The target is acylphosphatase from Desulfurispirillum indicum: MQTLCYIVRGKVQGVGFRYFVHGVAQAMGIAGTVENLPDGSVRIYACLDEADQATFKARVAAGPPLSRVDEIEERKVQAHAFEGFRIVG

The starting binder is a nanobody, numbered sequentially along its chain: QVQLQESGGGLVQAGGSLRLSCAASGSISSFNIMGWYRQAPGKQRELVAHSIIGDYTNYADSVKGRFTISRDNAKNTVYLQMNSLKPEDTAVYYCNARKVGTNTRNIDYWGQGTQVTVSS

The site pairs a helical face of the target (Ala54, Thr55, Lys57, Ala58, Arg59, Ala61 and Ala62) with a strand running from Val69 to Glu74. The binder's CDR1 and CDR2 loops lie against the helix, and CDR3 reaches across to the strand. All structures and outcomes here are computed, so experiments might disagree. Every swap is in the binder, and the starting design serves as the running best at the outset.

Is the Asp55→Gly/Asn103→Val/Asn106→Ile variant predicted to bind more tightly than the running best? Yes, more tightly, and all three swaps carry forward. In CDR3, Ile106 keeps the asparagine's backbone hydrogen bond with target Asp70 and packs against Val69, Asp70 and Ile72, plausibly a good home for a hydrophobic side chain. Val103 gives up hydrogen bonds to target Ile72 and Glu74, but binder Thr104 takes over the pairing with Ile72. CDR2 position 55 makes no lasting contact either way. No one swap can claim the gain.

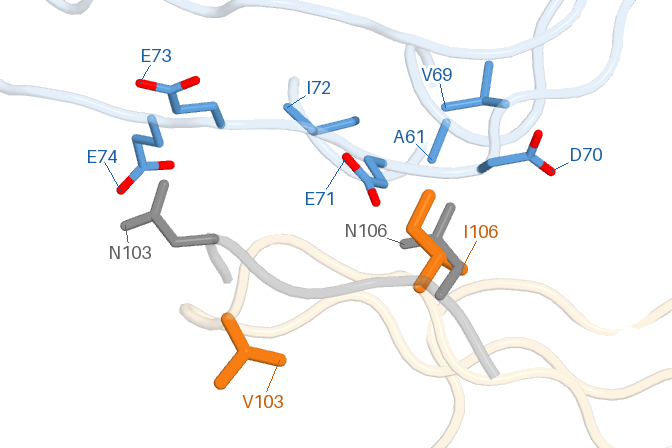
Asn106→Ile and Asn103→Val beside target Val69 to Glu74, with old side chains gray, new ones orange and target residues blue. Here and below, any dashes link polar atoms that lie close in one sampled model; the discussion ignores those that don't recur across predictions.

Is Arg98→Gly/Val100→Gln/Thr102→Asp an upgrade? No, a large predicted downgrade, with no reliable placement on the target. These CDR3 swaps remove the arginine that hydrogen-bonds to the backbone of target Ala61 and Val69, and make polar the valine resting on Lys57 and Ala61. Either could matter, while Thr102 only grazes the target.

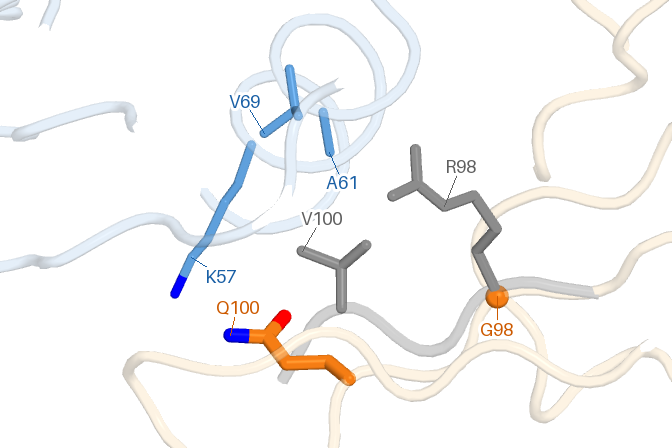
Val100→Gln and Arg98→Gly overlaid on the earlier pose, with target Lys57, Ala61 and Val69.

Compared with the running best, does Asn32→Asp improve binding? No, predicted binding declines sharply, and the binder finds no convincing position. This CDR1 asparagine only brushes target Ala58, so the contacts do not explain the cost of adding a charge.

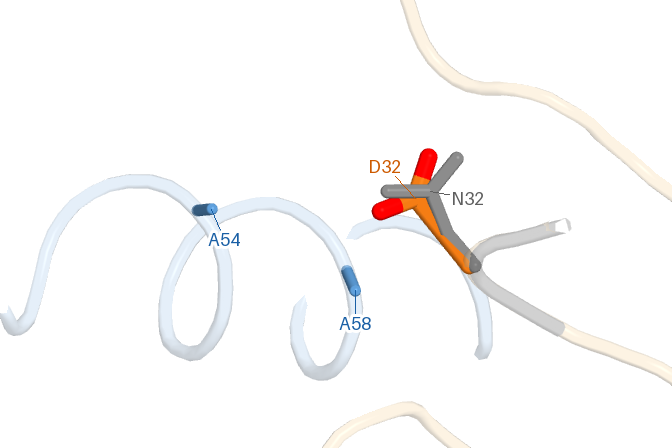
Asn32→Asp overlaid on the earlier pose, with target Ala54 and Ala58.

Does Thr102→Gly/Ile106→Tyr/Ile107→Ala disrupt association with the target? Yes, modelled association is badly disrupted. Tyr106 still packs on target Val69 and Asp70 and hydrogen-bonds to the Val69 backbone, but loses the Ile72 contact and the backbone pairing with Asp70. The ring may fit poorly against the strand. Gly102 and Ala107 make no sustained contact, though they could alter the loop's shape.

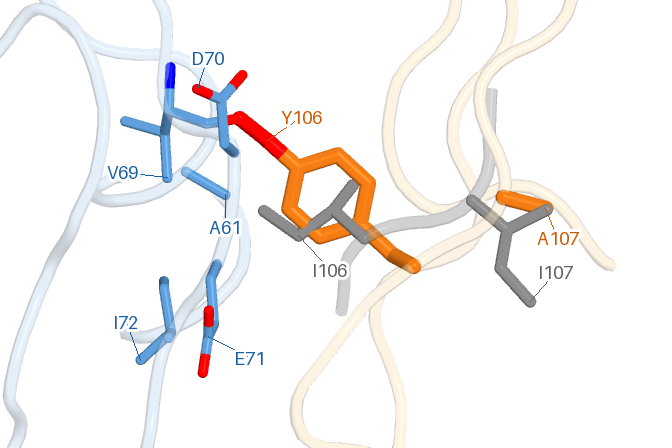
Ile106→Tyr and Ile107→Ala near target Val69, Asp70 and Ile72.

What is the binding consequence of Ile33→Asn/Gly101→Tyr/Thr104→Leu/Ile106→Val? Greatly reduced predicted binding, with no trustworthy pose. In the running best, CDR1's Ile33 covers target Ala61 and Ala62, Gly101 hydrogen-bonds through its backbone to Lys57, and Thr104 and Ile106 pair with the strand. This step disturbs both halves of the interface, so the cause cannot be isolated.

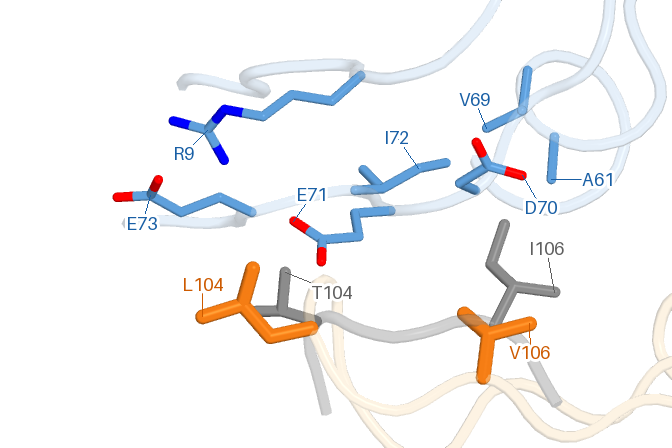
Ile106→Val and Thr104→Leu overlaid on the earlier pose, with target Val69 to Glu73.

Would Ile52→Leu/Tyr56→Lys/Ile106→Leu be worth keeping? No, predicted binding falls steeply and the placement becomes uncertain. In CDR2, Ile52 packs on target Ala58, Arg59 and Ala62, and Tyr56 on Thr55 and Arg59. A lysine beside that arginine may be repelled, and the leucines change the side-chain branching against both helix and strand.

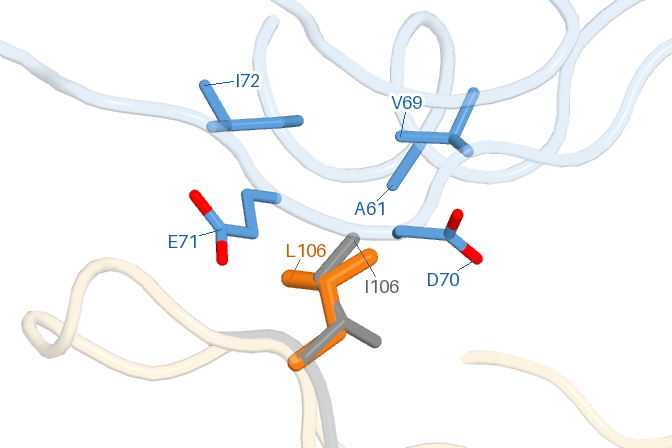
Ile106→Leu near target Val69, Asp70 and Ile72.

Does the Arg98→Gly/Val100→Thr/Val103→Phe/Thr104→Val variant bind more tightly than the running best? No, far less tightly by prediction, and without a dependable pose. Arg98's hydrogen bonds are again removed. Threonine and valine are similar in shape, but the swaps put a hydroxyl by target Ala61 and take one from beside Glu71 and Glu73, possibly mismatching both spots. Phe103 adds bulk where valine only skims target Ile72.

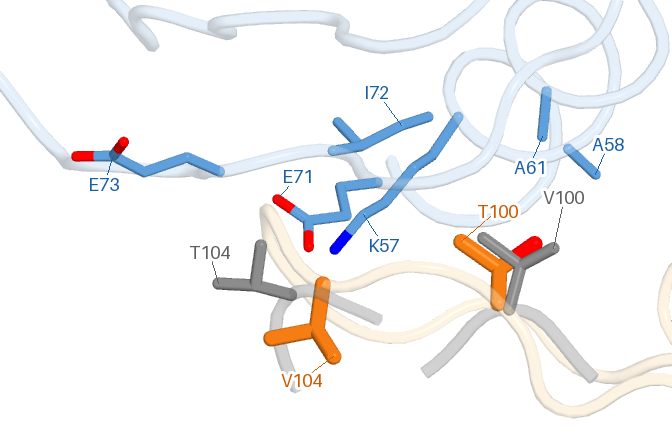
Thr104→Val and Val100→Thr overlaid on the earlier pose, with target Lys57, Ala61, Glu71 and Glu73.

Is Val100→Ala/Thr102→Asn/Thr104→Ser an upgrade? No, a severe downgrade in the model. The binder settles differently, with Ala100 on target Gly29, Ser104 against Cys47 and Phe82, and Asn102 free. Shrinking the side chains at 100 and 104 may leave too little packing to favor the original site.

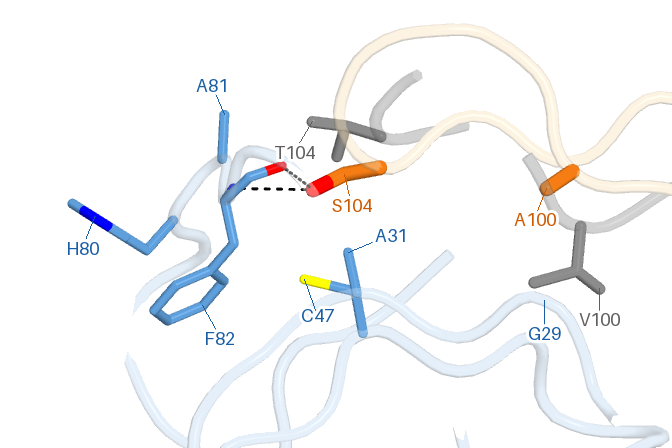
Thr104→Ser and Val100→Ala, the old binder overlaid on the new pose, with target Gly29, Cys47 and Phe82.

Against the running best, does Ile52→Val improve binding? No, predicted binding is on a par, and isoleucine stays. The shorter valine retains target Ala58 and Arg59 but no longer reaches Ala62, which suggests that this particular contact is dispensable.

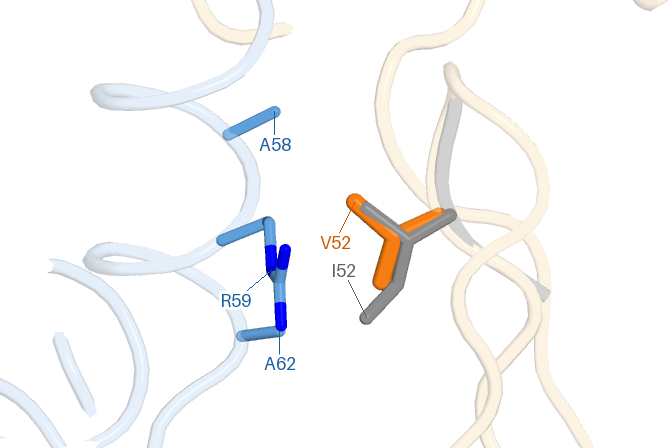
Ile52→Val with target Ala58, Arg59 and Ala62.

Does Gly101→Ala disrupt association? Yes, predicted association suffers heavily, and no pose is convincing. Glycine's hydrogen bond to target Lys57 uses the backbone, which alanine also has, so the contacts offer no explanation. The added methyl might restrict how this version of CDR3 can bend.

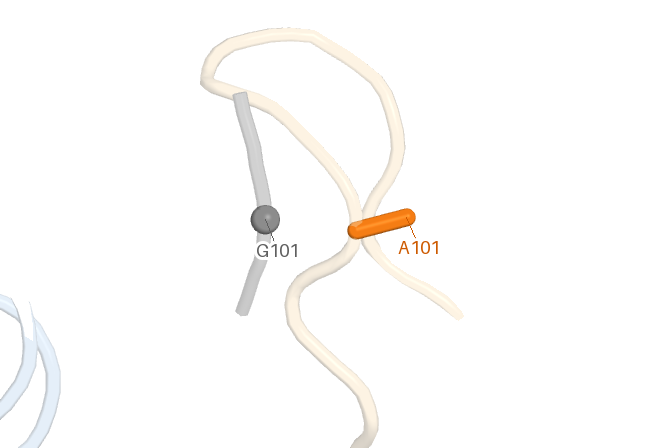
Gly101→Ala overlaid on the earlier pose, with no target residue near enough to draw.

What does Tyr56→Phe do to binding? It leaves predicted binding essentially unaltered, and tyrosine is retained. Phenylalanine packs on the same target residues, Thr55 and Arg59, so the hydroxyl appears to add little.

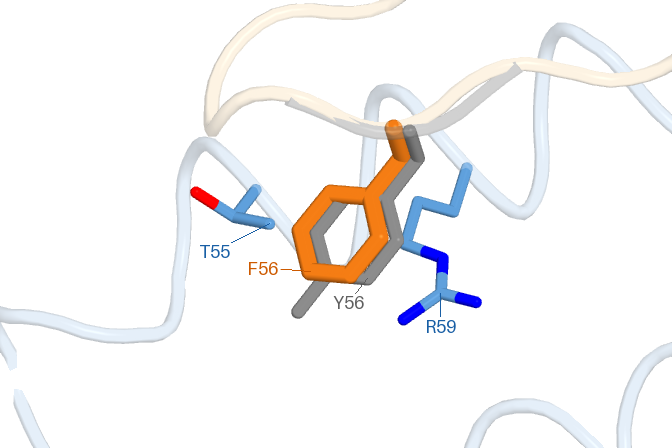
Tyr56→Phe with target Thr55 and Arg59.

Would Gly101→Ala/Thr102→Lys/Ile107→Glu/Asp108→Asn be worth keeping? Yes, predicted binding improves, and all four swaps join the running best. Ala101 keeps the backbone hydrogen bond to target Lys57, and the backbones of binder Val100 and Val103 now bond to it too. Backbone carbonyls are natural partners for a lysine's positive charge. Binder Ile33 gains target Ala58, while contacts from Leu47 to target Pro65, Ile52 to Ala62 and Arg98 to Val69 disappear. Lys102, Glu107 and Asn108 have no steady partner on the target. Since Ala101 alone is harmful, they may reshape the loop to accommodate it.

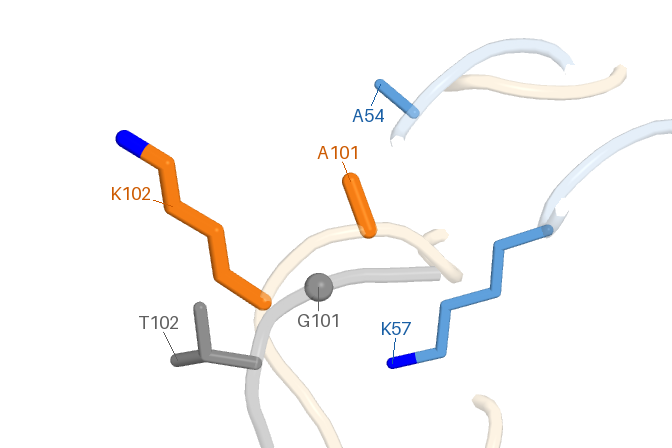
Gly101→Ala and Thr102→Lys near target Ala54 and Lys57.

Does the Asn32→Asp/Ile53→Met/Ile106→Pro variant bind more tightly than the running best? No, it is predicted to bind much less tightly. Asp32 still grazes target Ala58, and Met53 in CDR2 preserves the packing on Ala54, Thr55 and Ala58. Pro106 is the likeliest cause: it has no backbone NH to donate, loses the pairing with target Asp70 and makes only glancing contact with the strand.

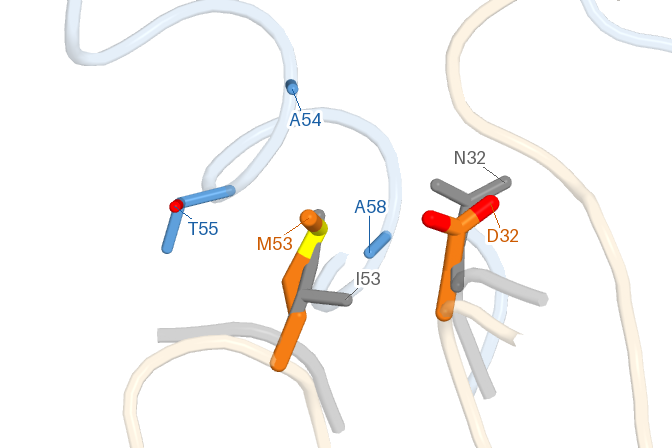
Ile53→Met and Asn32→Asp with target Ala54, Thr55 and Ala58.

Is Tyr56→Ser an upgrade? No, a major predicted downgrade. Serine loses target Thr55 and scarcely reaches Arg59, and binder Ile53 also comes away from Ala54, Thr55 and Ala58. Given that phenylalanine is tolerated, the ring probably helps seat CDR2 on the helix.

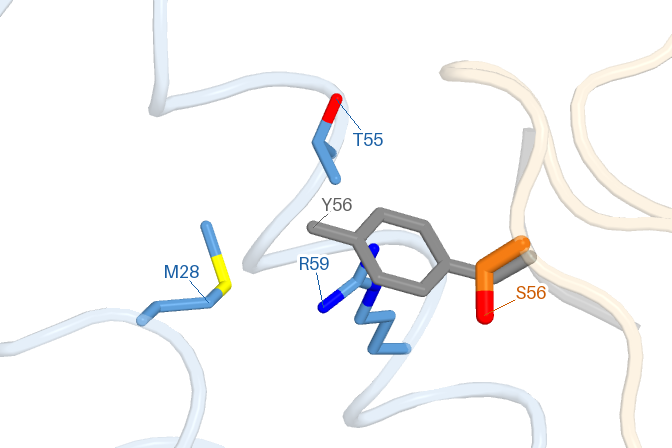
Tyr56→Ser with target Met28, Thr55 and Arg59.

Relative to the running best, does Ile33→Met improve binding? No, computed binding declines greatly. Methionine keeps target Ala58 and Ala62 but loses Ala61. Binder Arg98 also loses its hydrogen bond to Ala61, and Ile53 leaves Ala58. New packing by binder Val100 on target Ala58 and Ala101 on Ala54 does not compensate. A compact, branched side chain seems to fit these alanines better than a long, flexible one.

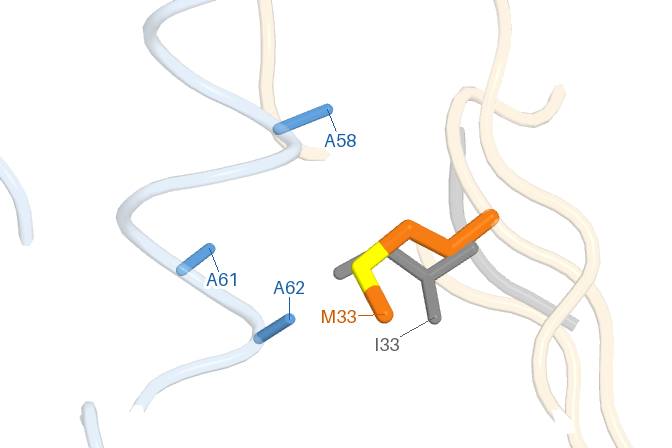
Ile33→Met with target Ala58, Ala61 and Ala62.

Does Asn32→Asp/Ile52→Phe/Arg98→His/Arg105→Gln disrupt association? Yes, severely, according to the prediction. The pose changes: Phe52 lands on target Tyr19 and Gly23, His98 on Pro65 and Asp32 close to Ala27, while Gln105 loses the arginine's contact with Glu71. Phenylalanine may be too bulky for the original helix, and histidine too short to reach the backbone of target Ala61.

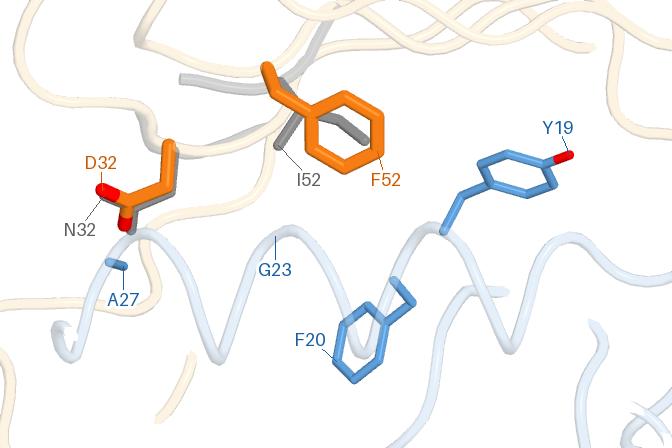
Ile52→Phe and Asn32→Asp, the old binder overlaid on the new pose, with target Tyr19, Gly23 and Ala27.

What is the binding consequence of Asn32→Asp alone on the present running best? Enhanced predicted binding, and the swap is kept. Aspartate still only brushes target Ala58, but binder Val100 gains packing on Ala58, Ala101 on Ala54 and Thr104 on Glu71. The same swap is very costly before the changes at 101, 102, 107 and 108, so its effect appears indirect and dependent on CDR3. The contacts do not reveal why.

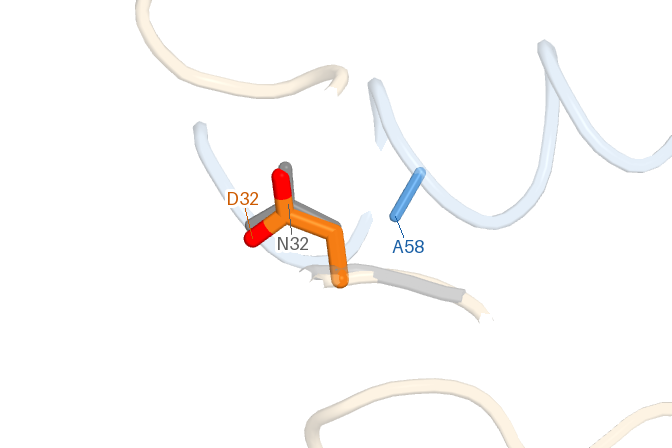
Asn32→Asp with target Ala58.

That variant is the best design overall, with a confidently modelled interface and far better predicted binding than the start. It carries Asn32→Asp/Asp55→Gly/Gly101→Ala/Thr102→Lys/Asn103→Val/Asn106→Ile/Ile107→Glu/Asp108→Asn.

Its sequence is: QVQLQESGGGLVQAGGSLRLSCAASGSISSFDIMGWYRQAPGKQRELVAHSIIGGYTNYADSVKGRFTISRDNAKNTVYLQMNSLKPEDTAVYYCNARKVAKVTRIENYWGQGTQVTVSS

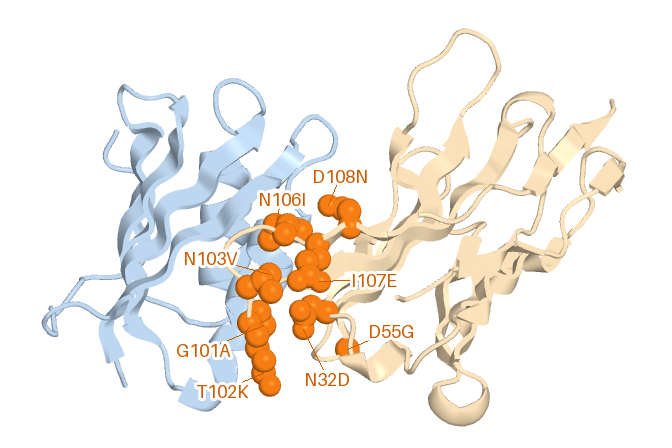
The whole final complex, target pale blue and binder pale orange, with side chains that differ from the start as orange spheres.

On this target, the predictions favor a close hydrophobic cover for the alanine-rich helix: isoleucine at binder position 33, isoleucine or valine at 52, and an aromatic ring at 56 against target Thr55 and Arg59. Binder Ile53, Val100 and His50 complete that cover, and Arg98 hydrogen-bonds to the backbone of target Ala61, though none of these is tested alone.

In CDR3, they favor a loop that offers the backbone of positions 100, 101 and 103 to target Lys57, then follows the strand, with Thr104 pairing with target Ile72 and Ile106 with Asp70. Binder Ala101 and Asp32 are favored only in the company of Lys102, Glu107 and Asn108.

The predictions argue against methionine at 33 and serine at 56. Less certainly, because the swaps come in groups, they argue against proline or tyrosine at 106, phenylalanine at 52, and replacing Arg98, Val100 or Thr104.